Interviewer: The target is a DUF3090 family protein from Actinomycetota, possibly a single domain, and the binder is a nanobody, numbered sequentially along its chain.

Target: MGESVEFESVEFITAGAVGEPGERAFYVQAEGEGQRVALLAEKTQIRSLAQLAQELLGRAGITVTPDDLDEASQRLREPVEPWWRAGSMSLGMDDEAERFVLEVEELPEELDPAEEPGEARFWMTREQLTALAAYAAYAVEAGARETCRLCSRPIDPVEGHVCPAQNGHGPLTT

Starting design: QVQLQESGGGLVQAGGSLRLSCAASGSNFIPGRMGWYRQAPGKQREFVAISLLGRTAYAGSVKGRFTISRDNAKNTVYLQMNSLEPEDTAVYYCNVRLQGQDYWGQGTQVTVSA

Computed backbone of the complex, before any changes:
């Protein structure tokens, strides 16, 4: 049985990945009301969420551009401790296209049929959704296109990459 | 209120193809969960295919022959049915889940003749 939450106005929301190339884990993460929530996702779900966000923003007259990418502000906040695995994700907006809501339901195949799935609702601004969409798209693409030749880690198109192979050894320092 | 409009059913010979469509309207949401179920006469409704935004699943009896897809710009889910067999004859129902609620279409008949 998964926990449920609704943030009427997130302080922070993002969708992306952490971890080593080839072993990255993907999440939706939000903060609000003194609480941090993470939901485990598949790479394909995060790719689809980015596309869904771009579609909904487009209905509101907003085009997501490379200038909307802000990796530093959108990076997942570690440690990432997921509540449950994301099943479905729906995205909606209010009648004035000023407020947006991400609804996530827990993946049902892990539940007793008699139990209710966890549900998460995250209300955000158009600016927050725009940043989420840009970062989610970048996070999905980074592992496939912009990996470091020396260490195979993703390269941030804005902030670059601190290569552990160049700096000797151990974890990244950034 | 969400409304579902199904289309694409009909009569087809075994081995043929059909494409079902289901458009969701009446909401400012793009649904995350959209799917297809079917019910043959005298049988219980059974799962056919589901799209969970970035995830899909199929009933074993249709895997490899049926493909679910979606067009989020139109809030529409499709079921491409290839290599149809007489056992696929049923009323096919569209299902959409939004805001914790399940919505169902009225169903569209698919009849596969030998």
């Amino acid at each position: 049985m998964g926990e449920s939450v609704e943030f009427e106005s997130v302080e922070f929301i993002t969708a992306g990945a952490v971890g080593e190339p080839g072993e990255r884990a993907f999440y939706v993460q939000a903060e609000g009301e003194g609480q941090r929530v993470a939901l485990l996702a598949e790479k394909t779900q995060i790719r689809s969420l980015a596309q869904l966000a771009q579609e909904l923003l487009g209905r509101a007259g907003i085009t997501v551009t490379p200038d909307d990418l802000d990796e530093a502000s959108q990076r997942l906040r570690e440690p990432v401790e997921p509540w449950w695995r994301a099943g479905s994700m729906s995205l909606g907006m209010d009648d004035e296209a000023e407020r947006f809501v991400l609804e996530v339901e827990e993946l049902p195949e892990e539940l007793d049929p008699a139990e209710e799935p966890g549900e998460a609702r995250f209300w955000m601004t158009r600016e927050q959704l725009t940043a989420l969409a840009a970062y989610a798209a970048y996070a999905v693409e980074a592992g496939a296109r912009e990996t470091c030749r020396l260490c195979s880690r993703p390269i941030d198109p804005v902030e670059g990459h601190v290569c552990p192979a160049q700096n000797g050894h151990g974890p990244l320092t950034t | 209120q969400v409304q579902l409009q199904e289309s694409g059913g009909g009569l087809v010979q075994a081995g043929g193809s059909l494409r079902l469509s289901c458009a969701a309207s009446g909401s400012n949401f793009i649904p995350g969960r959209m799917g297809w179920y079917r019910q043959a006469p005298g049988k219980q409704r059974e799962f056919v295919a589901i799209s969970l935004l970035g995830r899909t699943a199929y009933a074993g009896s249709v895997k490899g022959r049926f493909t679910i897809s979606r067009d989020n710009a139109k809030n529409t889910v499709y079921l491409q049915m290839n290599s149809l067999e007489p056992e696929d004859t049923a009323v096919y129902y569209c299902n959409v889940r939004l805001q914790g609620q399940d919505y169902w279409g009225q169903g569209t008949q698919v009849t596969v003749s030998a």

How does this design sit?

Designer: Every structure and binding outcome here is predicted from modeled complexes, not measured. In CDR1, Asn28 and Ile30 form backbone hydrogen bonds with the target's strand at Met93 and Leu91, while Ile30 also rests against its helix at Leu52, Glu55, Leu56 and Arg59. CDR2 lies near the target's Thr44 to Ser48, and CDR3 meets its Glu103 and Glu105.

Interviewer: Suppose we swap the binder's Gly32 to Tyr. Would it bind more poorly?

Designer: Yes, far more poorly, by prediction. This CDR1 glycine's backbone hydrogen-bonds to the target's Ser90, and with tyrosine no reliable pose emerges. Lying so close to the strand probably leaves no room for a ring.

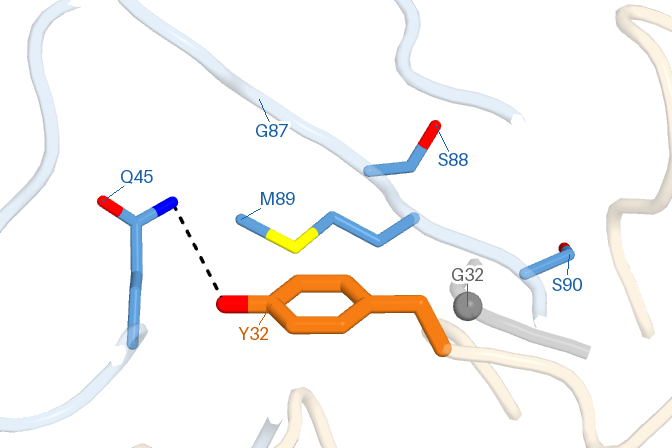
Gly32 to Tyr near the target's Ser88, Met89 and Ser90, with the old side chain gray, the new one orange and target residues blue. In every panel, a dashed line is a polar contact in that particular model; some don't hold up in repeat predictions, and the text doesn't count them.

Interviewer: True or false: Asn28 to Gly strengthens binding.

Designer: False; predicted binding weakens. Besides its backbone bond, Asn28 lies against the target's Met93 and hydrogen-bonds to Asp95. Glycine leaves the placement uncertain, probably because it removes those side-chain contacts and loosens the loop.

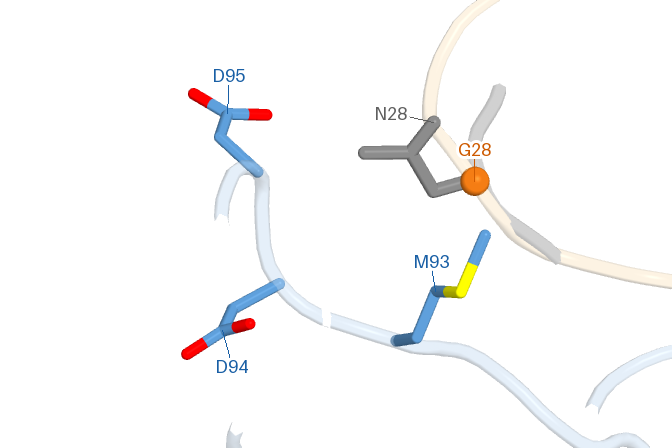
Asn28 to Gly beside the target's Met93, Asp94 and Asp95.

Interviewer: True or false: Ser27 to Arg costs some binding.

Designer: False; it gains predicted binding and becomes the best design so far. Serine has no lasting contact, whereas Arg27 makes a backbone hydrogen bond with the target's Arg59, and Gly32 gains one with the target's Met89. The benefit may come from CDR1 settling differently.

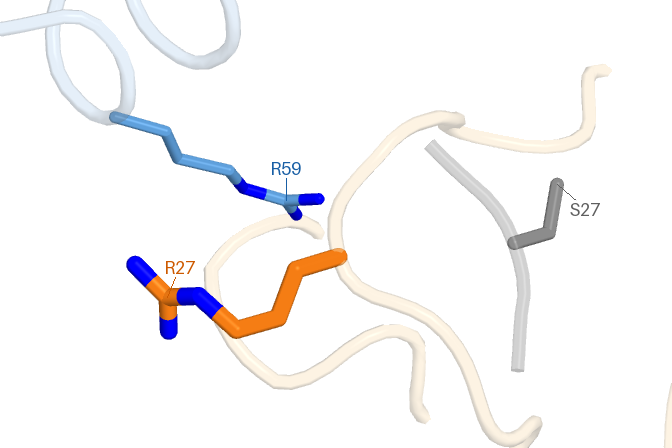
Ser27 to Arg near the target's Arg59, with the old binder laid onto the new pose.

Interviewer: Would the binder's Leu52 to Ala, together with Leu98 to His, make it poorer?

Designer: Yes, poorer in the model. Ala52 in CDR2 sits against the target's Ser88, which leucine only grazes, and His98 in CDR3 merely brushes Glu103. Elsewhere, Gly32 loses its strand bonds and Arg55 its salt bridge to the target's Glu42. The leucines may support the loops, but neither swap can be singled out.

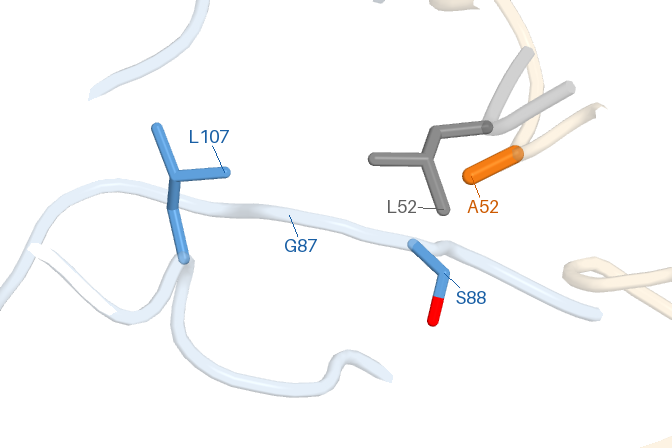
The binder's Leu52 to Ala near the target's Gly87, Ser88 and Leu107.

Interviewer: Does Gly100 to Ala strengthen binding?

Designer: No, predicted binding is essentially unchanged, so glycine stays. Either residue at this CDR3 position only skims the target's Glu105 and Glu119, so a methyl group seems to add little.

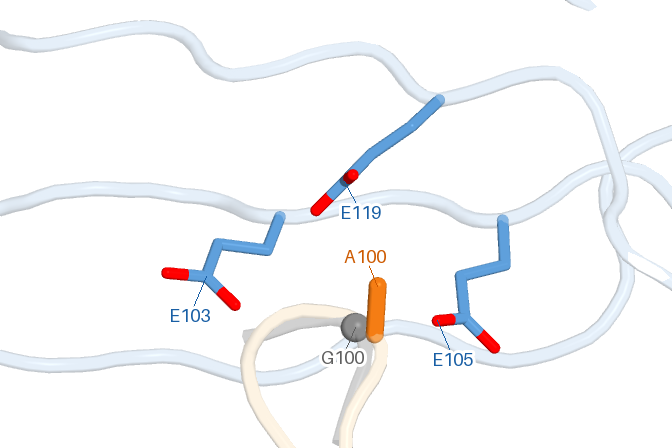
Gly100 to Ala near the target's Glu103, Glu105 and Glu119.

Interviewer: Would Gly54 to Arg with Gly100 to Thr cost binding?

Designer: Yes, a great deal is predicted to go. Gly54 in CDR2 has a backbone hydrogen bond to the target's Thr44, Gly100 has only faint contacts, and the variant finds no dependable pose. Arginine may crowd the helix, though threonine could also contribute.

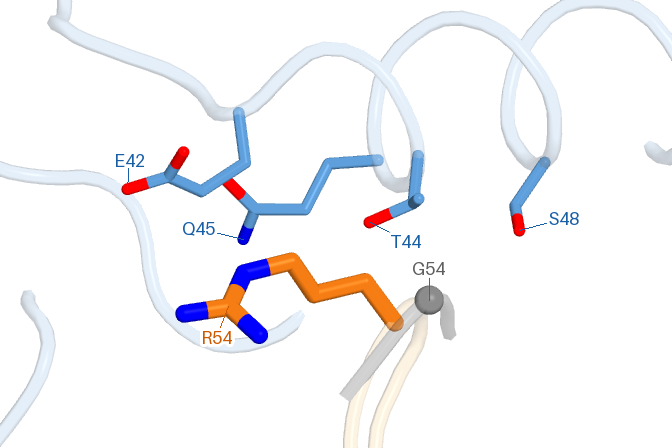
Gly54 to Arg near the target's Glu42, Thr44, Gln45 and Ser48.

Interviewer: Suppose we swap Phe29 to Ile. Is that a poorer binder?

Designer: Yes, the prediction is much poorer. In the best design so far, Phe29's steady contact is a backbone hydrogen bond to the target's Arg59, which hardly explains why isoleucine leaves no convincing pose. Perhaps the ring shapes CDR1 in a way a branched side chain cannot.

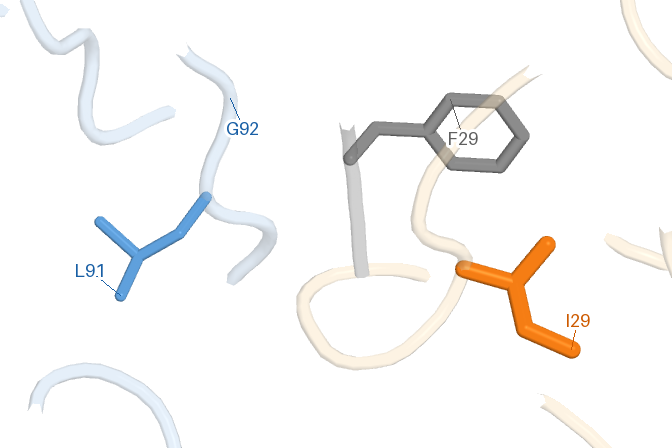
Phe29 to Ile near the target's Leu91 and Gly92, with the variant laid onto the earlier pose.

Interviewer: True or false: Gly26 to Tyr strengthens binding.

Designer: False; computed binding is about the same, and the swap is not kept. Gly26 in CDR1 just grazes the target's Arg59, and tyrosine finds no lasting partner. Phe29 gains contact with the target's Gly92, without evident benefit.

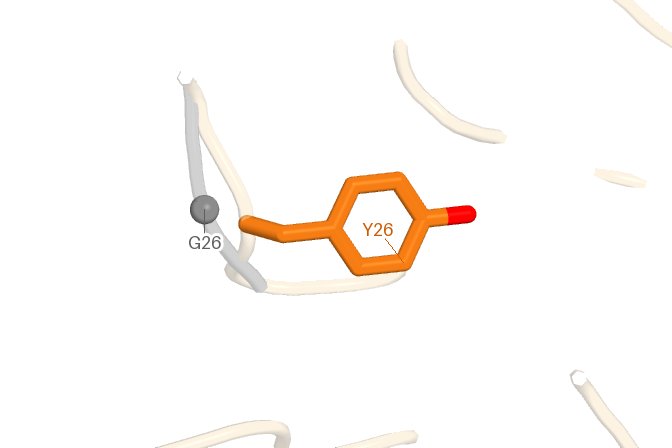
Gly26 to Tyr, with no target residue close enough to draw.

Interviewer: True or false: Arg55 to Ile plus Gln99 to Tyr costs binding.

Designer: False; predicted binding improves, and both carry forward. Arg55 in CDR2 forms a salt bridge with the target's Glu42 but sits near its like-charged Arg85; isoleucine gives up both and rests on Gln45. In CDR3, Tyr99 keeps glutamine's contacts with the target's Glu103, adding packing on Val101 and a backbone hydrogen bond with Arg121. Less repulsion, broader packing or both could explain the gain.

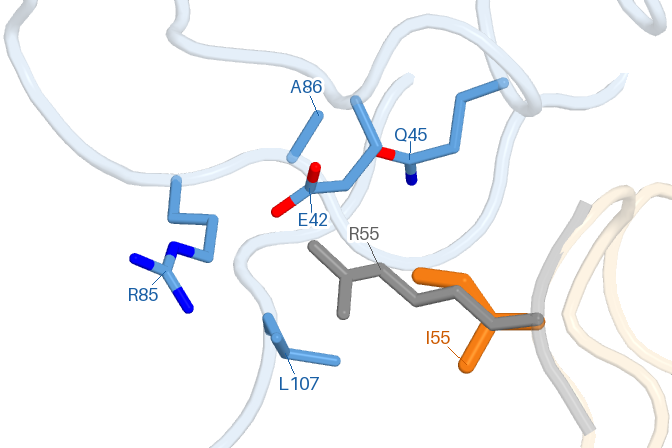
Arg55 to Ile near the target's Glu42, Gln45, Arg85 and Leu107.

Interviewer: Would Arg97 to Tyr make a poorer binder?

Designer: Yes, far poorer by prediction. Arg97 in CDR3 forms salt bridges with the target's Glu105 and Glu119. Tyrosine offers this acidic pair no positive charge, which probably explains why the pose becomes unreliable.

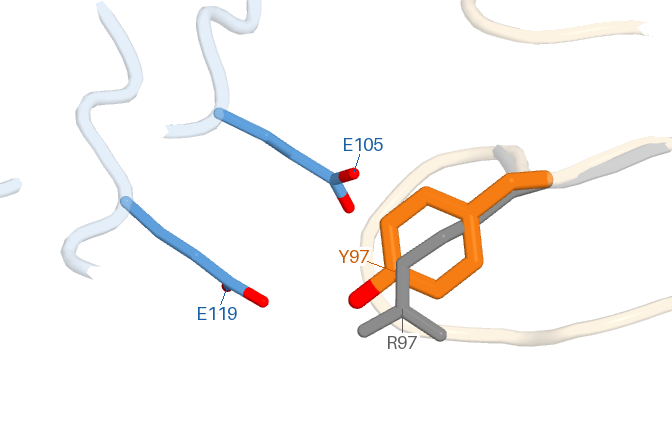
Arg97 to Tyr near the target's Glu105 and Glu119, with the variant laid onto the earlier pose.

Interviewer: Does Arg33 to Tyr strengthen binding?

Designer: No, modeled binding weakens. Here Arg33 in CDR1 only brushes the target's Ser88 and Glu105, and tyrosine brushes Ser88 alone. Such light contacts explain little, though attraction to the glutamate can act across a gap.

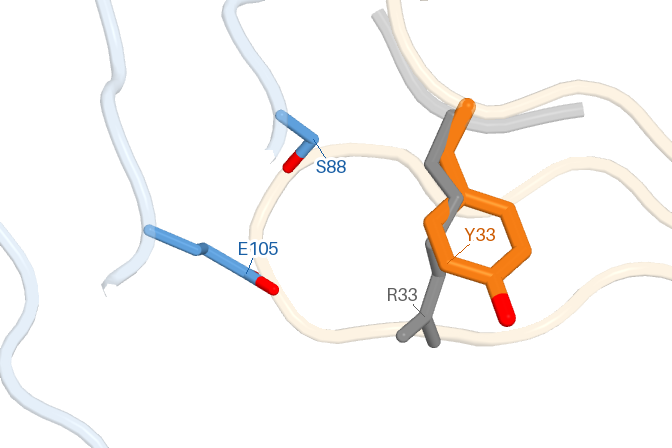
Arg33 to Tyr near the target's Ser88 and Glu105.

Interviewer: True or false: Arg97 to Leu costs binding.

Designer: True, with a large predicted loss. Leucine cannot form the salt bridges to the target's Glu105 and Glu119, and no trustworthy pose results. With aromatic and aliphatic replacements both faring badly, charge looks like the requirement.

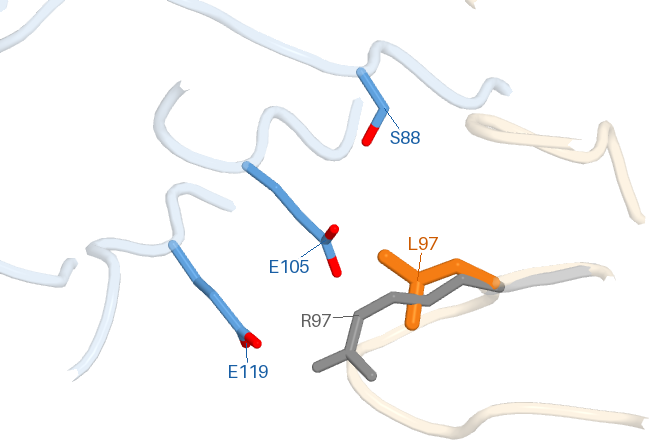
Arg97 to Leu near the target's Ser88, Glu105 and Glu119, with the variant laid onto the earlier pose.

Interviewer: Suppose we swap Gly54 to Ala. Would binding be poorer?

Designer: No, it is predicted to be better, giving the best design so far. Alanine trades the backbone bond to the target's Thr44 for packing against Thr44 and Gln45, although the binder's Leu53 loses contact with Met89. A methyl group seems to fill a small space beside the helix.

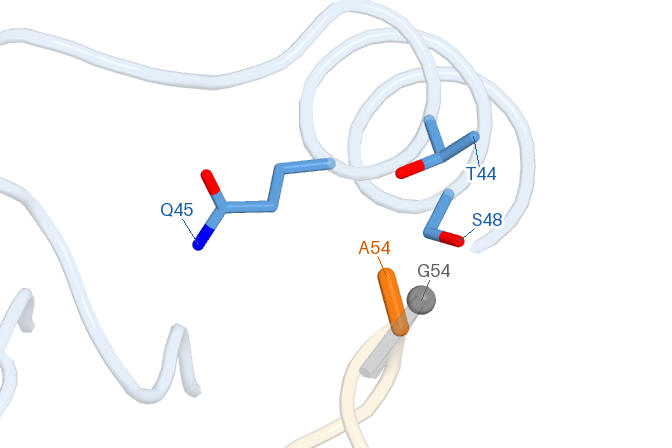
Gly54 to Ala beside the target's Thr44, Gln45 and Ser48.

Interviewer: True or false: the binder's Leu52 to Val, with Ala54 to Gly, strengthens binding.

Designer: False; predicted binding falls sharply. Valine contacts the target's Ser88 as leucine does. Glycine gives up the packing on Thr44 and Gln45 for a backbone hydrogen bond to Ser48, and Leu53 regains Met89. The drop exceeds alanine's earlier gain, so valine probably hurts too, though its contacts don't show why.

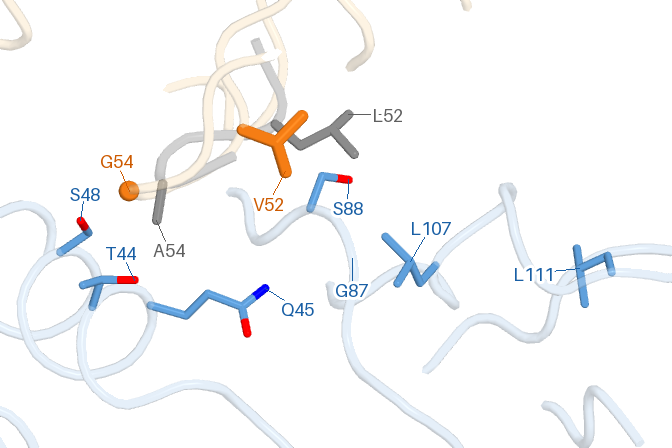
The binder's Leu52 to Val and Ala54 to Gly near the target's Thr44, Gln45, Ser48 and Ser88.

Interviewer: Would Ile55 to Asn with Gly100 to His cost binding?

Designer: Yes, the model expects a loss. Isoleucine now only grazes the target's Gln45 and Leu107, and asparagine just Gln45. His100 touches and hydrogen-bonds to the target's Glu119 but lacks glycine's backbone bond to Glu103, while Leu53 again reaches Met89. The trade at position 100 may be unfavorable, but this step cannot separate the swaps.

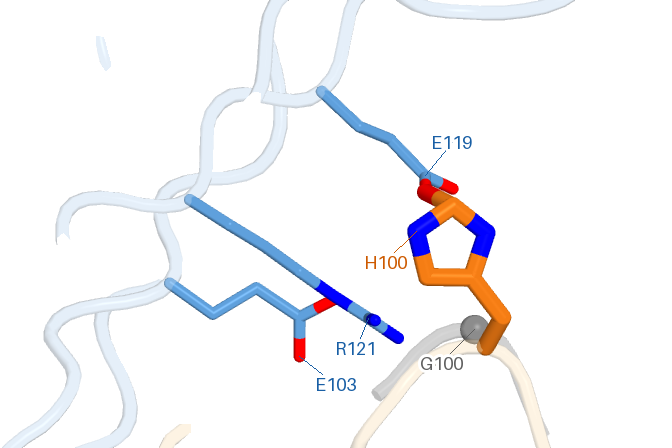
Gly100 to His near the target's Glu103, Glu119 and Arg121.

Interviewer: Does Leu53 to Phe make a poorer binder?

Designer: Yes, by prediction. Leu53 in CDR2 nestles against the target's Ser48 and Leu52. Phenylalanine also reaches Gln45, Leu49, Ser88 and Met89, but the binder's Leu52 loses Ser88 and Ala54 loses Thr44. The ring seems to gain contacts by displacing its neighbors.

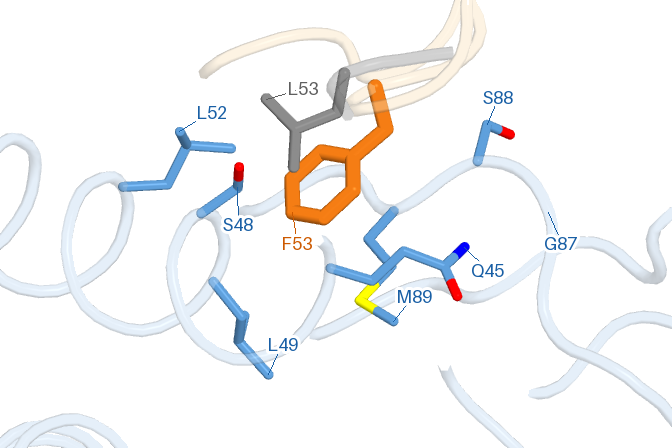
Leu53 to Phe among the target's Gln45, Ser48, Leu49, Leu52, Ser88 and Met89.

Interviewer: Which design comes out best overall?

Designer: The one with Ser27 to Arg, Gly54 to Ala, Arg55 to Ile and Gln99 to Tyr. It is predicted to bind far better than the start, with a confidently modeled interface.

Final design: QVQLQESGGGLVQAGGSLRLSCAASGRNFIPGRMGWYRQAPGKQREFVAISLLAITAYAGSVKGRFTISRDNAKNTVYLQMNSLEPEDTAVYYCNVRLYGQDYWGQGTQVTVSA

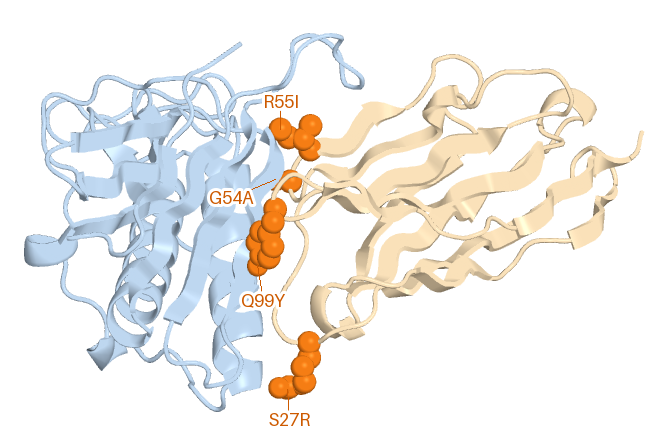
The final complex, with the target pale blue, the binder pale orange and side chains that differ from the start as orange spheres.

Interviewer: What does this target want from a binder?

Designer: The predictions favor a CDR1 that runs along the target's Ser90 to Met93 strand, with Asn28 for hydrogen bonding, aromatic Phe29 and tiny Gly32. Arg27 helps beside the target's Arg59, and hydrophobic Ile30, never varied, lies against the same helix. The acidic patch at the target's Glu105 and Glu119 favors positive charge, from Arg97 especially and also Arg33. CDR2 does best with leucines at 52 and 53 and a small alanine at 54, while Ile55 and Tyr99 are favored as a pair.

The predictions argue against bulk at 32 or 53, glycine at 28, isoleucine at 29, uncharged replacements at 33 or 97, and probably a shorter side chain at the binder's 52.